The starting design is a 70-residue helical minibinder that sits with its second and third helices against the target, a stage 0 sporulation protein A homolog from a Clostridiales bacterium.

Target sequence: MHQEEKGDTGAYMTPGATARVKERILIVDDEEAMRELLLALFRKNGLEAAAVPGTAEGLDFVAAARPEVVIVDHRLSGGGGVDFIRRVKERFPEVKCLFMTAFDSPDVFREALEAGASDTVRKPFDILTMLGKVRHLLTEPETPTGEGRRG

Starting binder: SPGEEKLERFIKELKELAERMVEEYGDKAAGILMGYVIPWLRQLFKETGDLELVKRKAEENVKAVREMFA

Folding the sequences together gives this model.
Amino acid sequence: MHQEEKGDTGAYMTPGATARVKERILIVDDEEAMRELLLALFRKNGLEAAAVPGTAEGLDFVAAARPEVVIVDHRLSGGGGVDFIRRVKERFPEVKCLFMTAFDSPDVFREALEAGASDTVRKPFDILTMLGKVRHLLTEPETPTGEGRRG
Amino acid sequence: SPGEEKLERFIKELKELAERMVEEYGDKAAGILMGYVIPWLRQLFKETGDLELVKRKAEENVKAVREMFA
């Protein structure tokens, strides 16, 4: 179903033809293999996604495109994933962040949630669980505190 | 242990599958199975001790990888 909206640019513009498809998901991870896995997963499932290798590219993308969900790895050059989440949530609180990290880091999970992450996932992960978590975040409004969501 | 021996035999089968997958699904699909799915299945067995669960999850994840690159 087409989403049709009038432009706000005035009478000379062709109506309704602006780009309505945008990347709903951003992946921020410096490992090319992880970016390729997640891009292939989301493309196969009809979800528009983009991937970048680091913090600077990630912040630029969020500012320009305002994705609904950002999947961000814990370890990034140019700053960690927790700091990235904090910076995103300060400026773009509507953007949901899914924090991705290696196993055995309970303090890091807590730090990510305190920074504003909507959910976390441990690496390595079940491919289907990752897809399910992202689908959930794409369909749910930001929920107030008091409900656990850990995978 | 007997459970770990059975796991290793199953993992060997998955590695052989990954080698065959290169021809039909490409290096990336095989790489994801080898570098990602198999390590996750080992962790799943370590956490649960449940080889039947591991096999079911392997089937699901191998299918997903094939579909991503079909």

Binder I32, Y36, M68 and F69 meet the target helix bearing M34, L37, A40 and L41. Binder W40 lies against the target's P124–F125–D126 loop, while binder K57 and N61 make polar contacts with D126. Every structure here, and every gain, loss or tie, is a computational estimate rather than a measurement. All mutations are in the binder, and each step is compared with the baseline, the best design so far.

## Step 1: Position 40

Q: What does W40Y do in helix 2?

A: Computed binding goes up sharply, and this becomes the baseline. Tyrosine touches the same target residues as tryptophan: P124, F125 and D126. The only addition is binder E60 coming near the like-charged target D126, so the contacts do not explain the gain.

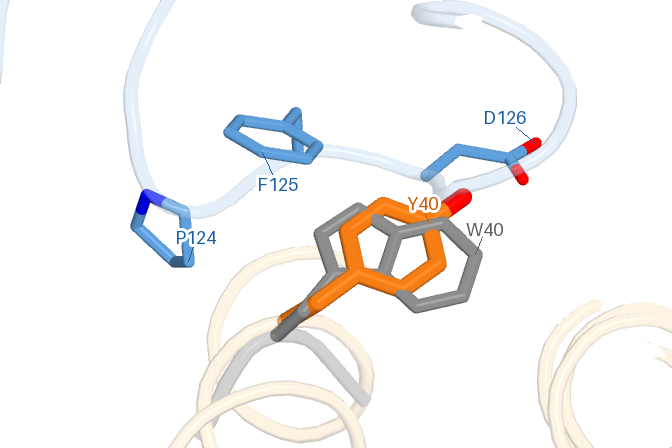
W40Y beside target P124, F125 and D126, with the old side chain gray, the new one orange and target residues blue. Each close-up shows one of several predicted models, with close polar atoms joined by dashes; the discussion ignores those that don't recur across predictions.

## Step 2: Positions 39 and 69

Q: How does P39K+F69M fare?

A: The modelled interface improves, and both mutations are kept. Binder position 39 still touches target P124, while M69 gives up phenylalanine's contact with target A40 and only grazes K44. Binder D27 gains a salt bridge to target K44 and binder L33 reaches target L41 and I127, although binder N61 and M68 lose their contacts with the I127 backbone and A40, respectively. Removing a proline may let helix 2 settle better, but neither mutation is tested alone.

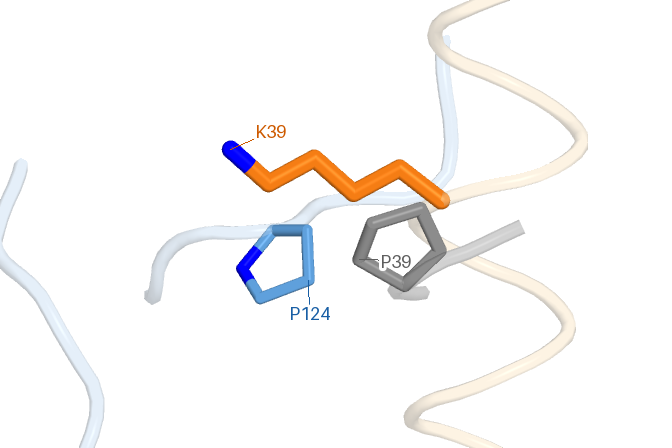
P39K beside target P124.

## Step 3: Position 64

Q: What happens with A64E in helix 3?

A: Computed binding holds level, and the baseline stays. Glutamate rests against target L128 as alanine does, presumably through its carbon stem. Binder M69 settles onto target K44, while binder L33 loses target I127.

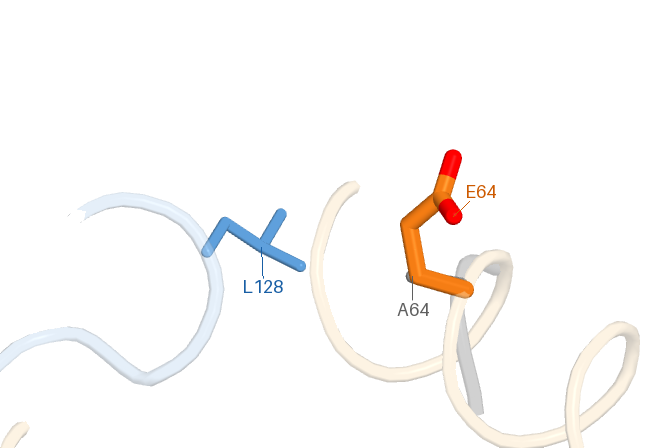
A64E beside target L128.

## Step 4: Positions 64 and 68

Q: And A64V+M68Y, both in helix 3?

A: The pair is predicted to weaken binding and is dropped. Binder V64 adds target I127 to its L128 contact, but Y68 loses methionine's contact with target L41, keeping K44 and N45. Binder L33 loses target I127, and binder N61 shifts from L128 to I127. The stiffer side chains may fit this hydrophobic patch less well, though their effects cannot be separated.

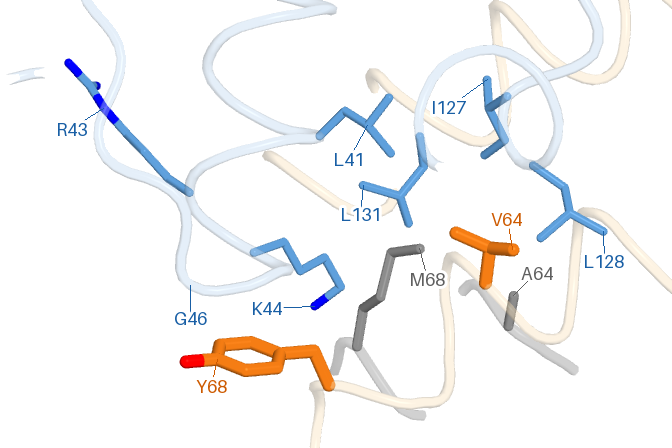
M68Y+A64V among target L41, R43, K44, G46, I127, L128 and L131.

## Step 5: Position 69

Q: What follows from M69Y, near the binder's C-terminus?

A: The modelled interface is about as good as before, so methionine stays. Tyrosine lies more fully against target K44, but binder L33, N61 and M68 lose target I127, L128 and L41, respectively. The gain and losses may cancel.

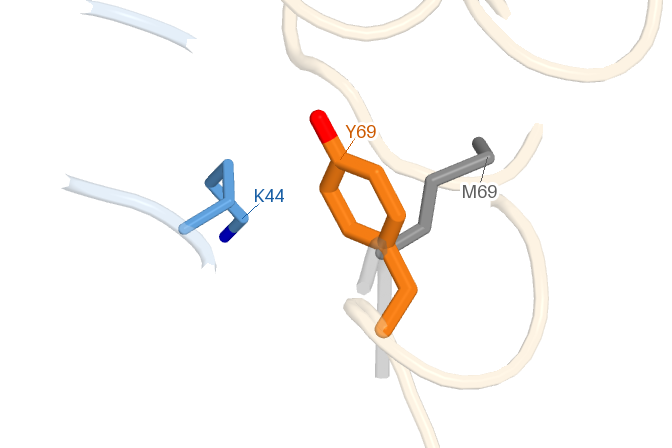
M69Y beside target K44.

## Step 6: Positions 29 and 33

Q: How does A29E+L33I play out early in helix 2?

A: There is no real change in computed binding, and neither is kept. Where alanine only brushes target A40 and K44, binder E29 contacts A40 and forms a salt bridge with R43. Binder I33 keeps leucine's target partners, L41 and I127, and adds L37, A40 and K44. A richer set of contacts need not make a better design.

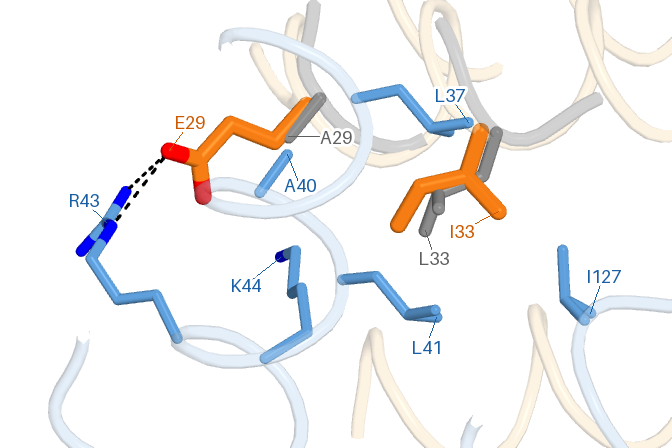
L33I+A29E among target L37, A40, L41, R43, K44 and I127.

## Step 7: Positions 12, 15, 40 and 70

Q: What comes of K12E+K15E+Y40W+A70Q?

A: The set is predicted to strengthen binding, and all four enter the baseline. Binder positions 12 and 15, in helix 1, and the terminal position 70 make no lasting target contact before or after. Tryptophan covers the same target loop residues as tyrosine. Binder M69 gains contact with target K44, while binder K57 loses its salt bridge to target D126. These contacts leave the gain unexplained; the more negative charge might contribute, but no mutation can be singled out.

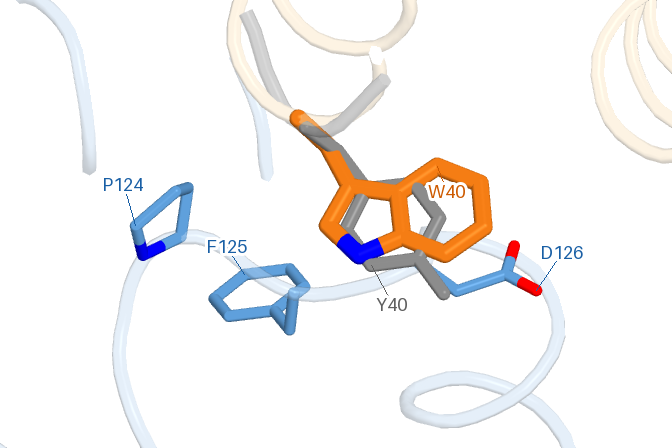
Y40W beside target P124, F125 and D126.

## Step 8: Positions 32 and 60

Q: What is the effect of I32Q+E60Q?

A: Computed binding is essentially unchanged, as is the baseline. Binder I32 leans on target L37, whereas glutamine only skims E36, L37 and A40. Binder position 60 grazes target L128 either way. Both positions appear to tolerate a neutral polar side chain.

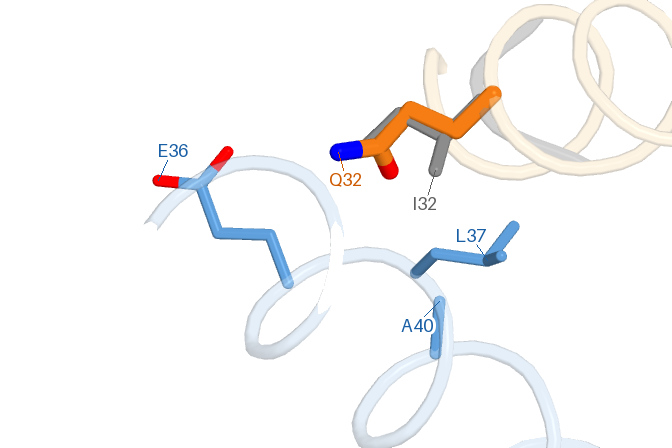
I32Q beside target E36, L37 and A40.

## Step 9: Position 47

Q: What about E47W in helix 2?

A: The modelled interface neither improves nor deteriorates, so glutamate remains. Its salt bridge with target R122 gives way to tryptophan lying against that arginine. Arginine can partner either an acid or an aromatic ring, which may explain the even trade.

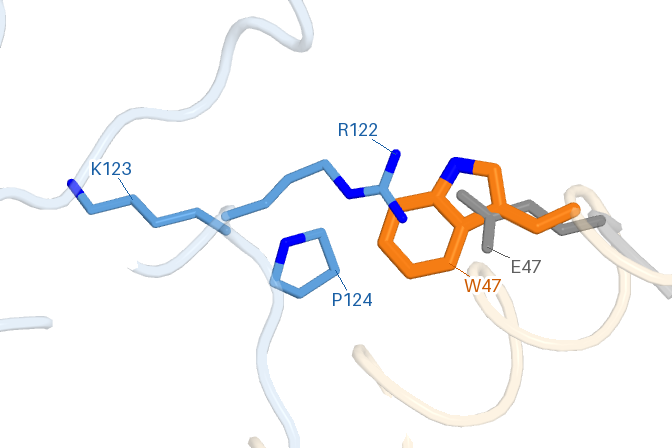
E47W beside target R122, K123 and P124.

## Step 10: Position 27

Q: How does D27S do, in the loop before helix 2?

A: It leaves computed binding about where it is and is not adopted. Aspartate's salt bridge with target K44 shrinks to a faint touch from serine. That charge pair therefore seems dispensable.

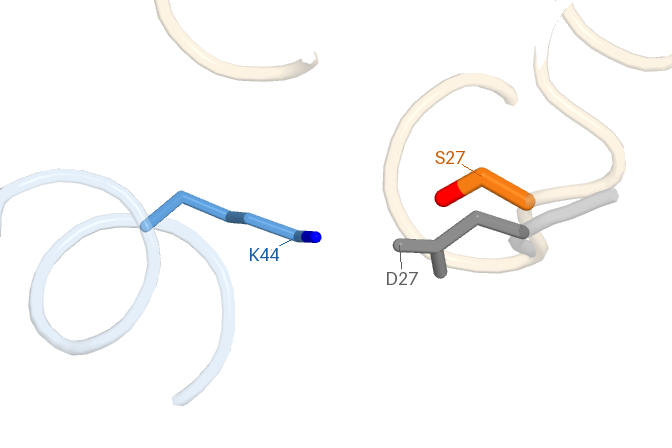
D27S beside target K44.

## Step 11: Positions 32, 36, 40 and 68

Q: Where does I32M+Y36V+W40K+M68L lead?

A: The modelled interface deteriorates severely, and the set is discarded. The variant has no reliable placement on the target, so its contacts cannot be read. In the baseline, binder Y36 spans target M34, L37, P124 and F125, and binder W40 covers the P124–D126 loop. Binder I32 meets target L37, and M68 meets L41 and N45. Losing both aromatic rings is a plausible cause, though the four mutations are not separated.

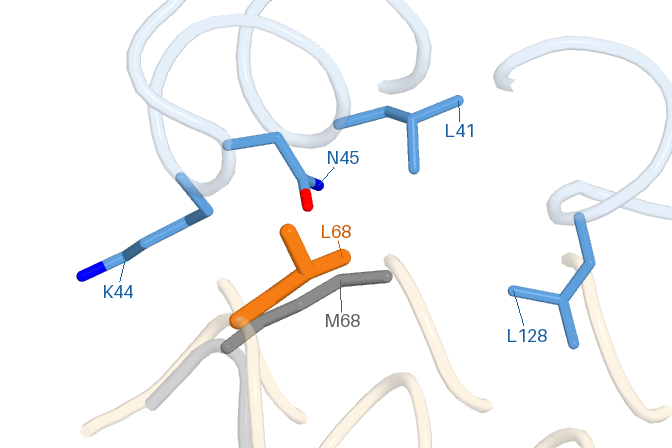
M68L, with the variant laid onto the baseline's pose, beside target L41, K44, N45 and L128.

## Step 12: Positions 43 and 65

Q: What does Q43L+V65F bring?

A: Computed binding goes down, and the baseline stands. Binder L43 touches target P124 just as glutamine does. In helix 3, binder V65 grazes target I127, while phenylalanine finds no stable target partner. The ring might disturb the binder's own packing, but these small contact changes do not establish a cause.

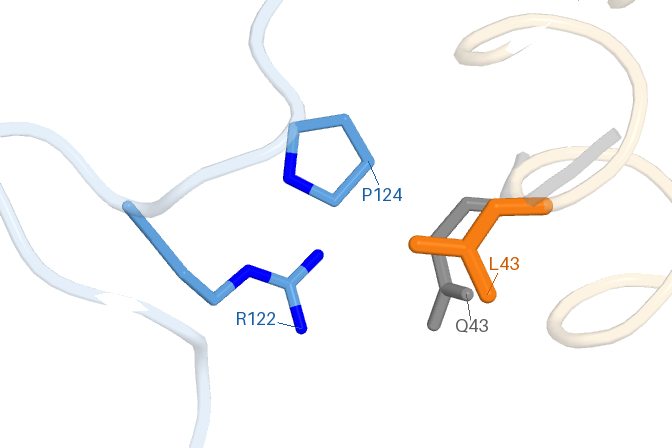
Q43L beside target R122 and P124.

## Step 13: Positions 6 and 39

Q: What happens under K6E+K39P?

A: This is predicted to weaken binding greatly and is not kept. Binder position 6 stays clear of the target and position 39 still brushes target P124, yet the pose shifts. Binder D27, L33 and V37 lose target K44, L41 and I127, respectively, while binder K57, N61 and E67 gain polar contacts with target D126, I127 and K44. The D27 and L33 losses reverse gains from step 2, suggesting that proline distorts helix 2, although K6E may also contribute.

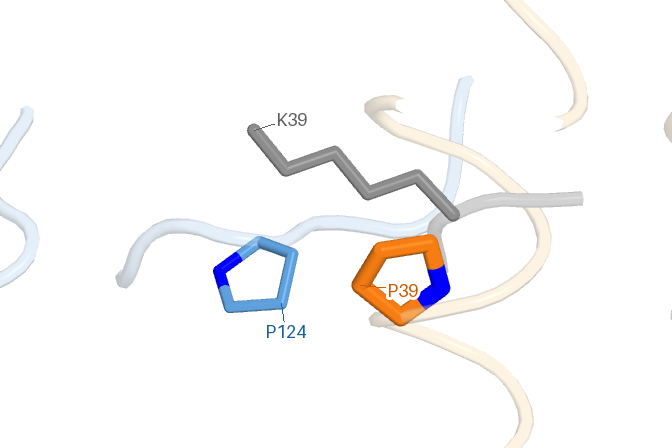
K39P beside target P124.

## Step 14: Positions 9 and 40

Q: How does R9K+W40Y compare?

A: Computed binding comes out much the same, so the baseline is retained. Binder position 9 has no lasting target contact with either residue. Tyrosine keeps tryptophan's contacts with target P124, F125 and D126, and binder K57 regains its salt bridge to D126. Tyrosine's advantage in step 1 seems to depend on the surrounding sequence.

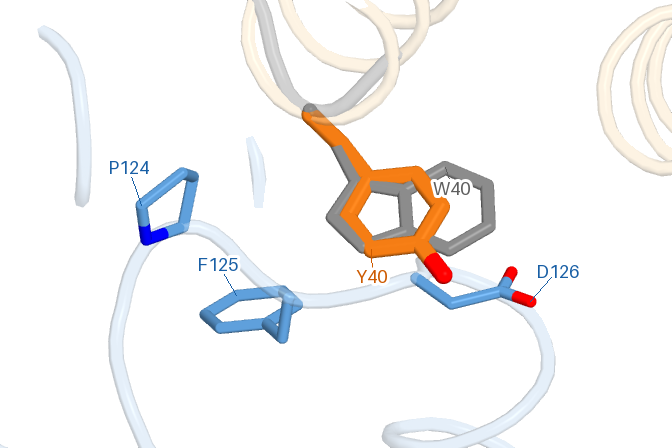
W40Y beside target P124, F125 and D126.

## Step 15: Positions 27 and 36

Q: What results from D27Q+Y36V?

A: Computed binding goes down steeply, and both are dropped. Binder Q27 replaces the salt bridge to target K44 with a hydrogen bond. Binder V36 keeps target L37 and F125 but loses M34, P124 and tyrosine's hydrogen bond to the F125 backbone. Since D27S is tolerated, Y36V is the likelier cause: valine lacks both the reach and the hydroxyl.

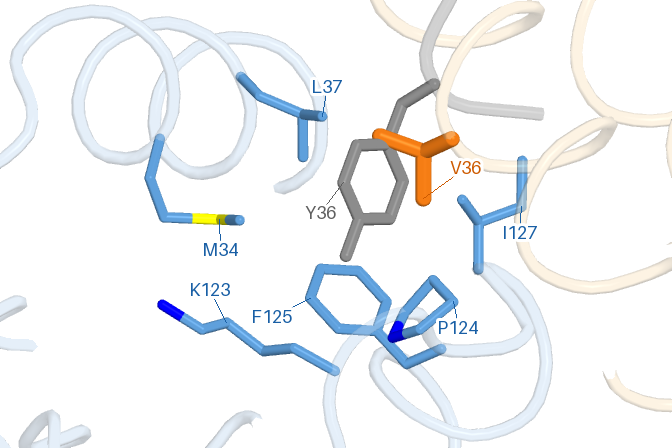
Y36V among target M34, L37, K123, P124, F125 and I127.

## Step 16: Positions 40 and 43

Q: And W40Y+Q43R, both in helix 2?

A: The modelled interface is roughly unchanged, and neither is adopted. Binder Y40 keeps target F125 and D126 but loses P124. Binder R43 retains glutamine's P124 contact, reaches target R122 and hydrogen-bonds to the backbone of both. Its positive charge sits near that of R122, which may offset those bonds.

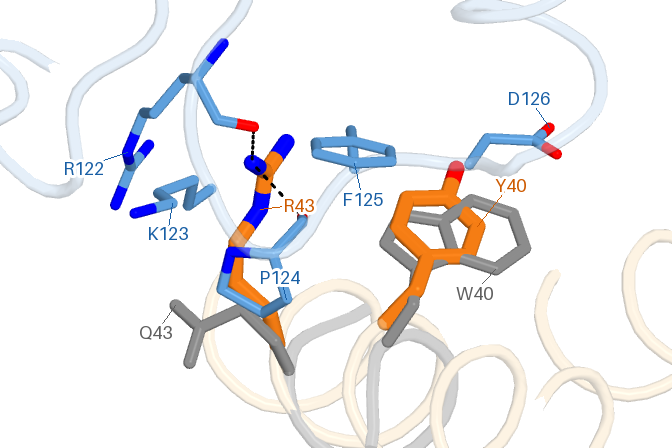
W40Y+Q43R beside target R122, K123, P124, F125 and D126.

## What the target wants

The best design is the baseline from step 7, which differs from the start by K12E+K15E+P39K+F69M+A70Q. Its computed binding is far better, and its interface is modelled with confidence.

Final binder: SPGEEKLERFIEELEELAERMVEEYGDKAAGILMGYVIKWLRQLFKETGDLELVKRKAEENVKAVREMMQ

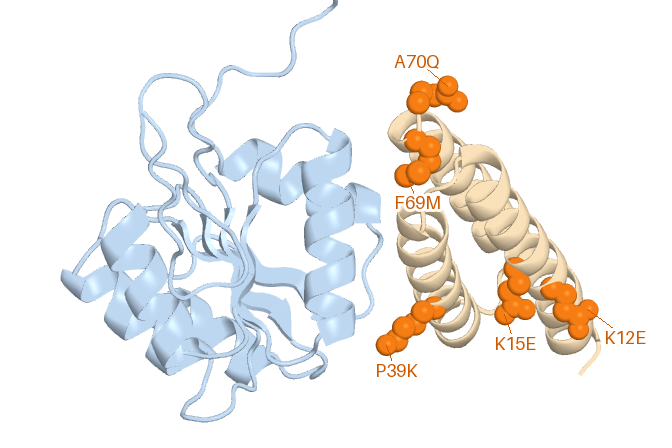
The final complex, with the target pale blue, the binder pale orange and side chains that differ from the start as orange spheres.

The predictions favor two aromatic side chains on binder helix 2. Tyrosine at 36 links target M34 and L37 to the P124–F125 loop and hydrogen-bonds to its backbone. Tryptophan or tyrosine at 40 covers target P124 through D126. Around them, aliphatic residues at binder 33, 37 and 68 meet target L41 and I127, with flexible methionine preferred at 68 among the designs tried. Binder N61 hydrogen-bonds to target D126 and joins A64 against L128.

The rim appears more forgiving: salt bridges to target K44 and R122 can be given up, and adding one to R43 brings no evident gain. The predictions argue against valine at binder 36 and proline at 39 and, less firmly, against A64V+M68Y and Q43L+V65F, bearing in mind that each of these mutations is seen only alongside others.